Editing a minibinder against RadC

The starting design is a 63-residue minibinder, modelled with its first helix and third strand against the DNA repair protein RadC from Bacillota.

Target sequence: MSKNQRKRVDVVTVRLEKMELVKESSFLYESDGERRIVSTPRQAFDLVKDMFKGADREIMIAAYLNTKNEPLAISKISIGSLNSAVIHPREIFKAAILANSASFILYHNHPSGNVNPSKEDIEITKRIKKAGEIIGIDLVDHLVVYSEDNNYLSMRENQYI

Starting sequence: MTEKEFELAQKFFRILRRKAKKNGYTVTPYRFEDGDDEKVVFIVTDAKNPDETALEFILTFDN

The two are predicted to dock like this:
Amino acid sequence: MSKNQRKRVDVVTVRLEKMELVKESSFLYESDGERRIVSTPRQAFDLVKDMFKGADREIMIAAYLNTKNEPLAISKISIGSLNSAVIHPREIFKAAILANSASFILYHNHPSGNVNPSKEDIEITKRIKKAGEIIGIDLVDHLVVYSEDNNYLSMRENQYI
Amino acid sequence: MTEKEFELAQKFFRILRRKAKKNGYTVTPYRFEDGDDEKVVFIVTDAKNPDETALEFILTFDN
Repeated sequence: MSKNQRKRVDVVTVRLEKMELVKESSFLYESDGERRIVSTPRQAFDLVKDMFKGADREIMIAAYLNTKNEPLAISKISIGSLNSAVIHPREIFKAAILANSASFILYHNHPSGNVNPSKEDIEITKRIKKAGEIIGIDLVDHLVVYSEDNNYLSMRENQYI
Repeated sequence: MTEKEFELAQKFFRILRRKAKKNGYTVTPYRFEDGDDEKVVFIVTDAKNPDETALEFILTFDN
């Protein structure tokens, strides 16, 4: 290849710390007696909406899917501001890889109830999607949710990603 | 590194390597010590551009 090619490092650093704590923040999906397929933003929201009810802080959740779009695991990734907490992709991809996921969906809430994503939300989401494309675990969507009003914004549906 | 931590790191590497290879990426592991911490780094490179790191995964294990 070219001798003059500049090294371009588009690095997503994943730090896997306290492996046992990752297991505590993730769980295998258990349905209420029927299988769920997550193919639409509404289905994606309904899967996790109850997990955000009563939340007094920003939380981020990931749902990991198999090739049939069935949930494998749902993981609480962080508590605190998405862009002011050091929310590295580490927790997202640690669980995504260990669950042998085909794809995943991200969710977070804003305590204000405003479901419009910040510029920082969009930027980190694009970084996570790019990393997923490289390793073959696709980020299907990122929902900003406010479960108290059954409201959400799909970043994919609104062409942010 | 405990035996459980080592098994998790091996599982992570095996799955990551398989998935990345399907997309034309190679995964090279490195293990080293940084003070009291052990670290395993997985360098993901495009097989067609091996001088460029596309992704880096760093696993740190507490003592």

Every structure and outcome here comes from prediction, and no affinity has been measured.

The binder's helix lays F12, I15 and L16 over a hydrophobic patch around target I97, while binder R18 and K19 hydrogen-bond to target N100. The third strand pairs with the backbone of target V14 to L16 and offers the nonpolar side chains of its own L55 and F57. Each trial edits the incumbent, the best design so far.

What happens with F12S in the helix and Y25H in the first strand? This variant is expected to be a far weaker binder. In the incumbent, F12 rests on target I97 and L98, and Y25 on target I134. Polar replacements probably suit these surfaces poorly, but the variant cannot be placed reliably.

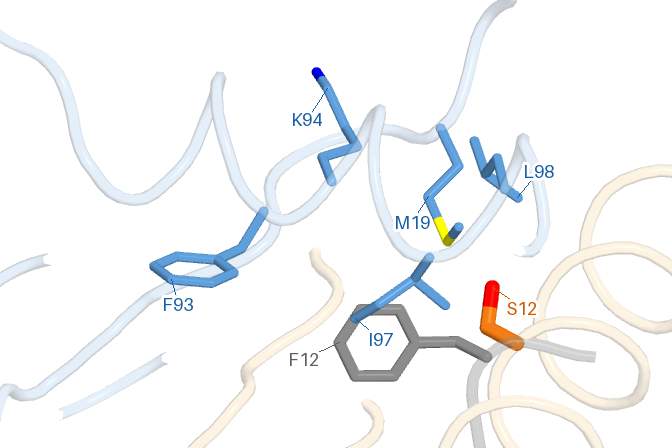
F12S is shown near target F93, I97 and L98, with the old side chain gray, the new one orange and target residues blue. These views use one predicted model apiece and draw its polar contacts as dashes; some don't hold up in repeat predictions, and the text doesn't count them.

How does the loop edit E52L fare with L55V and I58F in the third strand? A weaker binder is expected. The shorter V55 keeps target A131 and I134 but loses V12. Position 58 gives up its backbone bonds and its contact with target T13, and the binder shifts.

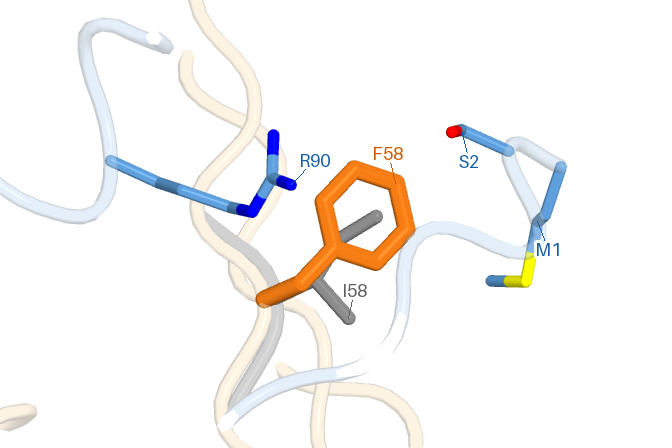
I58F is shown with target M1, S2 and R90.

Do the helix edits E5D and L8N matter? Predicted binding is about the same, so the incumbent stays. Position 5 still grazes target M19 and position 8 still lies against it, suggesting that this contact does not require leucine.

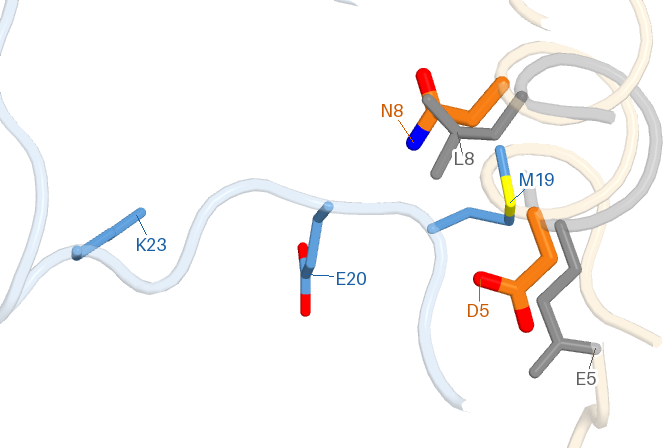
L8N and E5D appear with target M19, E20 and K23.

What follows from T53I in the loop and I58T in the strand? The result is expected to be a stronger binder and becomes the incumbent, carrying both edits forward. T53 brushes target V9 and V11, and I58 pairs with the target backbone, yet neither replacement holds a lasting contact. The contacts do not explain the gain.

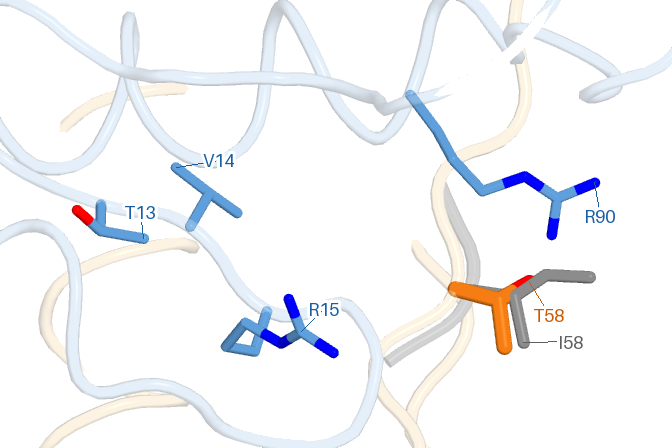
I58T is drawn with target T13, V14, R15 and R90.

How do K19T in the helix and L55M and L59N in the strand compare? Expected binding is far weaker, and no dependable placement emerges. The incumbent's K19 hydrogen-bonds to target N100 and the S101 backbone, which threonine may be too short to reach. Altering L55, which covers target A131 and I134, could also contribute.

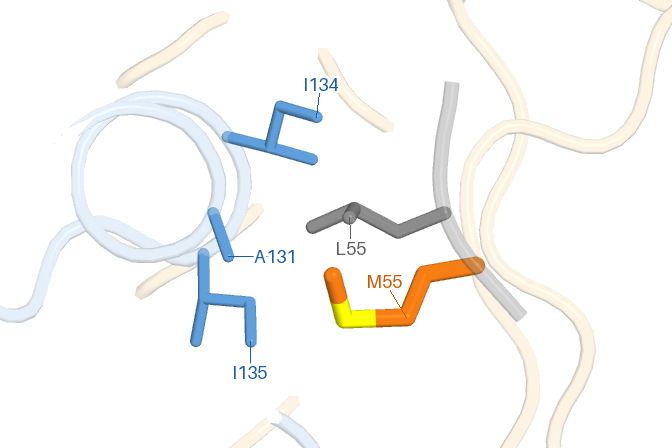
L55M is shown with target A131, I134 and I135.

What about F12I and R18N in the helix, with L59E in the strand? Together they are expected to give a far weaker binder. F12 touches target K94, I97 and L98, whereas isoleucine keeps only L98, and position 18 loses its bond to target N100. A new salt bridge from E59 to target K94 apparently cannot compensate.

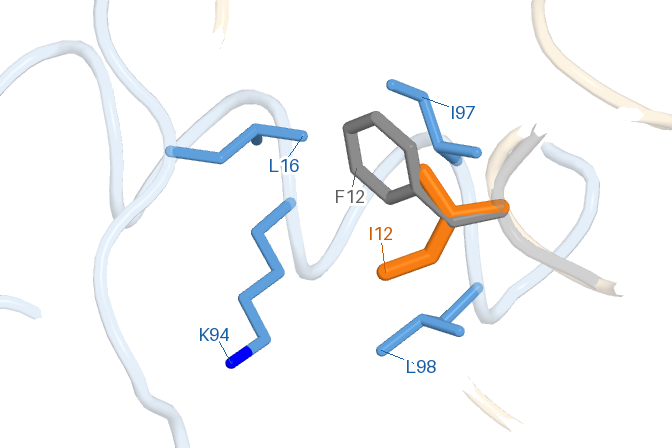
F12I appears with target L16, K94, I97 and L98.

Where do F12L, K19V and L59G lead? They lead to far weaker predicted binding, with no trustworthy model of the complex. Smaller side chains may sacrifice F12's coverage of the hydrophobic patch, valine cannot make K19's side-chain hydrogen bonds, and glycine may loosen the strand.

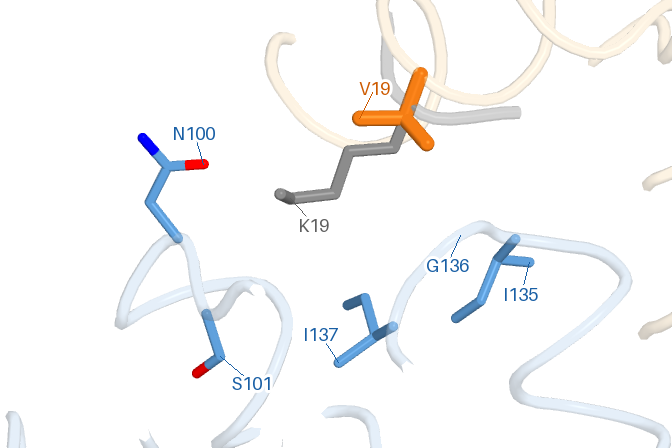
K19V is drawn with target N100, S101 and I137.

What is the effect of the strand edits Y25F, F57Y and T58S? A far weaker binder is expected. F25 still meets target I134, but position 57 leaves target F93, I97 and I135 to hydrogen-bond with the backbone of target R90 and K94. S58 also bonds to target R90, and the shifted binder loses L55's usual contacts. The new polar bonds seem a poor exchange for that hydrophobic fit.

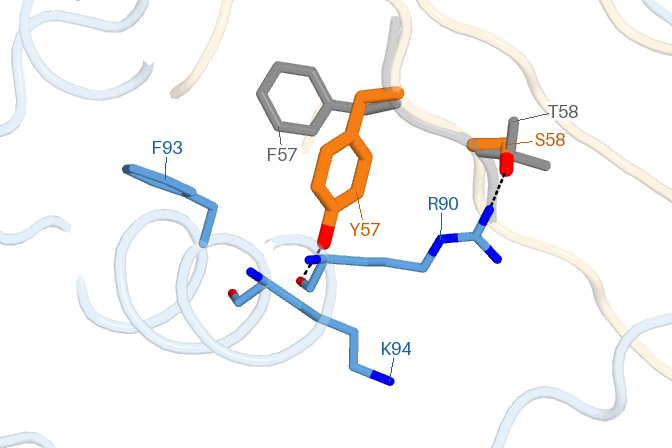
F57Y and T58S are shown with target R90, F93 and K94.

How do the helix edits A20S and N23Q fare with E33K in the first strand? This design is expected to be a stronger binder, and all three edits pass into the new incumbent. N23's bonds to the backbone of target E133 and I134 give way to Q23 lying against target I134 and G136. Position 20 still only skims the target, and position 33 has no stable contact. Q23's fit is a plausible cause, though it is not isolated.

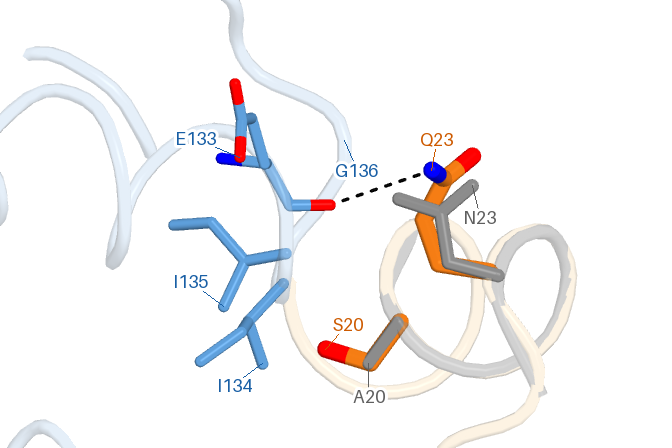
N23Q and A20S appear with target E133 to G136.

What comes of K11Y and F12M in the helix, plus E52D in the loop? Binding is expected to be weaker. Y11 stays against target L98 but lacks lysine's bond to its backbone, and the shorter D52 loses target V9. M12 still covers target I97 and L98, trading target L16 for K94, so the cost may be shared.

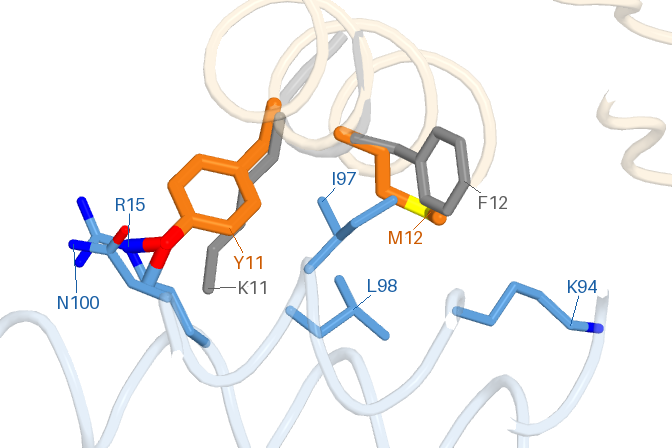
F12M and K11Y are drawn with target K94, I97 and L98.

How does the helix respond to K4R, L8Q and K19Y? The variant is expected to be a far weaker binder and has no reliable placement. Arginine keeps the positive charge that K4 holds near target K23, and glutamine replaces a leucine touching target M19. Since position 8 accepts asparagine earlier, disturbing K19's fit at target N100 seems the likelier cause.

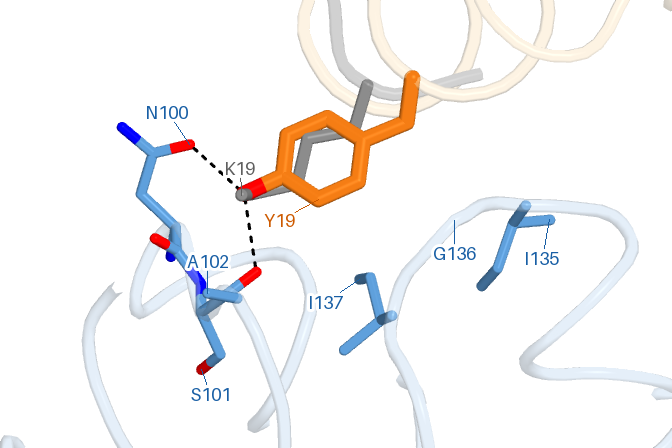
K19Y is shown with target N100, S101 and I137.

What do E52K in the loop and F57L and F61Y in the strand produce? The prediction is a weaker binder. F57 nestles against target F93, I97 and I135, while leucine only brushes target V12 and I97. K52 moves from target V9 to K7, and Y61 gains target L16, without a net benefit.

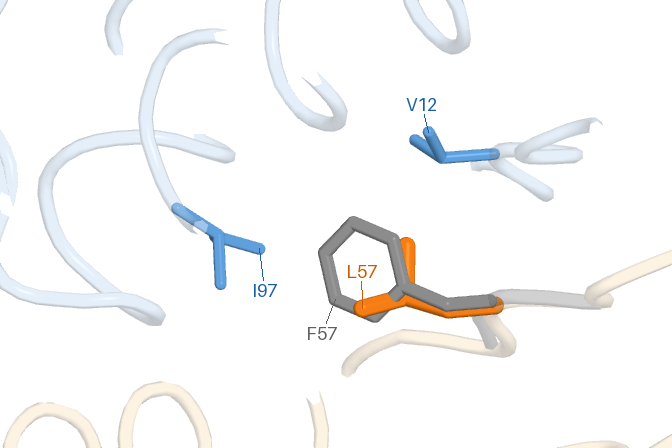
F57L appears with target V12 and I97.

What if F57L comes with K4R and L55A? This is also expected to be a weaker binder. Alanine retains only faint traces of L55's contacts with target V12 and I134 and loses A131, while L57 settles on target V14. R4 grazes target L21. Shrinking both strand residues probably leaves the hydrophobic surface underfilled.

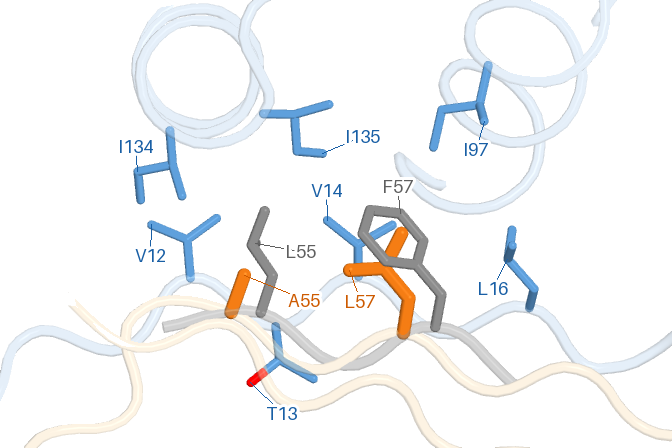
F57L and L55A are drawn with target V12, V14, I97 and I134.

And if F57L accompanies R18A in the helix and T60I in the strand? Weaker binding is expected. Alanine removes the bond from position 18 to target N100, and L57 makes only glancing contacts. I60 gains backbone bonds with target V14 and L16, apparently too little to offset the losses.

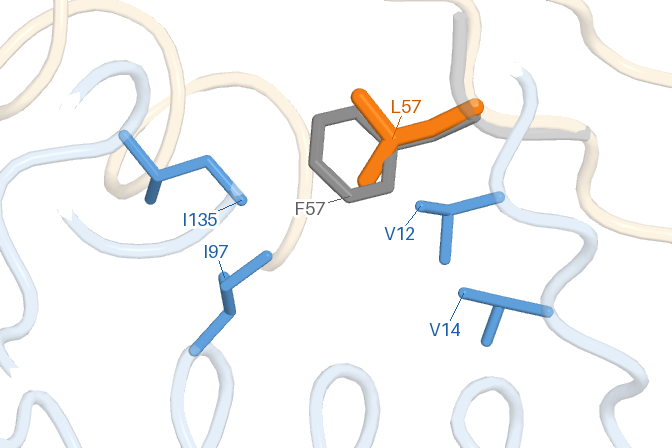
F57L is shown with target V12, V14, I97 and I135.

How does F57L fare with just L8E? Expected binding is essentially unchanged, and the incumbent stays. L57 trades phenylalanine's partners for target V14, while E8 keeps target M19 and adds L98. Either E8 compensates or leucine is tolerable here, so the preceding losses cannot be pinned on F57L alone.

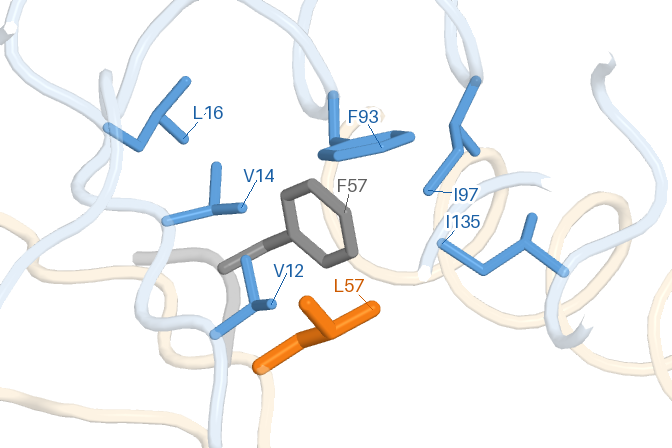
F57L appears with target V14, F93, I97 and I135.

What results from K19Y with L59F in the strand and D62T near the chain's end? A far weaker binder is expected. Y19 bonds to the backbone of target N100 and S101, F59 exchanges target M19 for V14 and L16, and position 62 remains unengaged. Binder K11 loses its bond to target L98. These contacts hardly explain so large a drop, though lysine's charge or flexibility may matter at position 19.

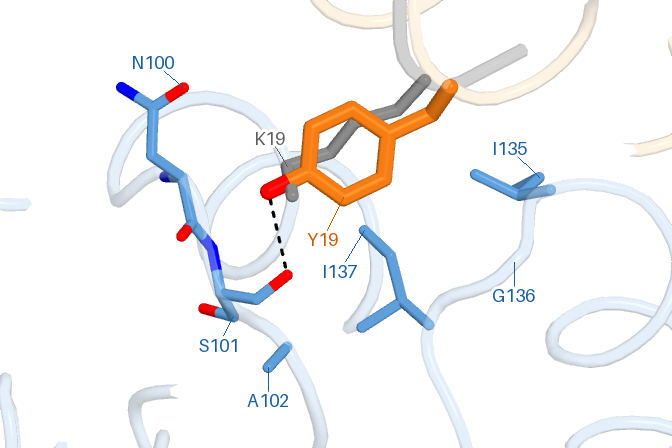
K19Y is drawn with target N100, S101, I135 and I137.

What happens with I15E in the helix and L55E in the strand? Predicted binding is far weaker, and the binder shifts. E15 only skims target I97 and N100, where isoleucine sits snugly, and E55 keeps target I134 but loses V12 and A131. Burying charges against this largely nonpolar surface is probably costly.

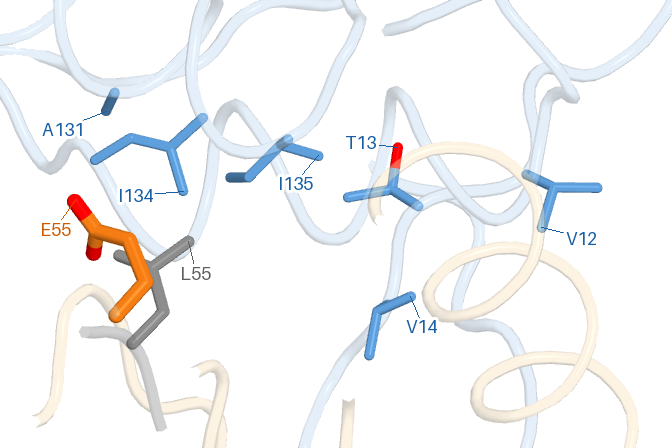
L55E is shown with target V12, A131 and I134.

The best design overall carries A20S, N23Q, E33K, T53I and I58T. It is expected to be a stronger binder than the start, and its interface is modelled with confidence.

Final sequence: MTEKEFELAQKFFRILRRKSKKQGYTVTPYRFKDGDDEKVVFIVTDAKNPDEIALEFTLTFDN

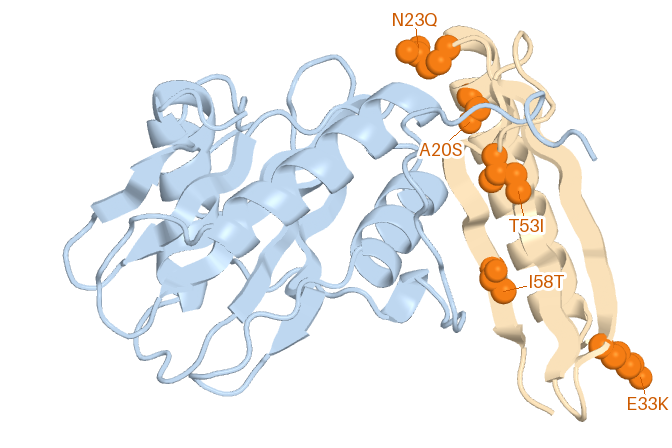
The final complex shows the target in pale blue and the binder in pale orange, with side chains that differ from the start as orange spheres.

The predictions favor a hydrophobic binder face, with F12, I15 and L16 around target I97, L55 against target V12, A131 and I134, and Y25 beside target I134. F57 fits target F93, I97 and I135, although leucine passes in one combination. Around this face they favor K19 and R18 bonding to target N100, and K11 bonding to the backbone of target L98. Glutamine at binder position 23 and threonine at 58 belong to favorable combinations, while position 8 can accept polar side chains.

The predictions disfavor combinations that replace F12 or K19, shrink L55, or put charges at binder positions 15 and 55, and added hydrogen bonds or salt bridges do not guarantee a gain. Because every trial combines edits, these preferences for individual positions remain inferences.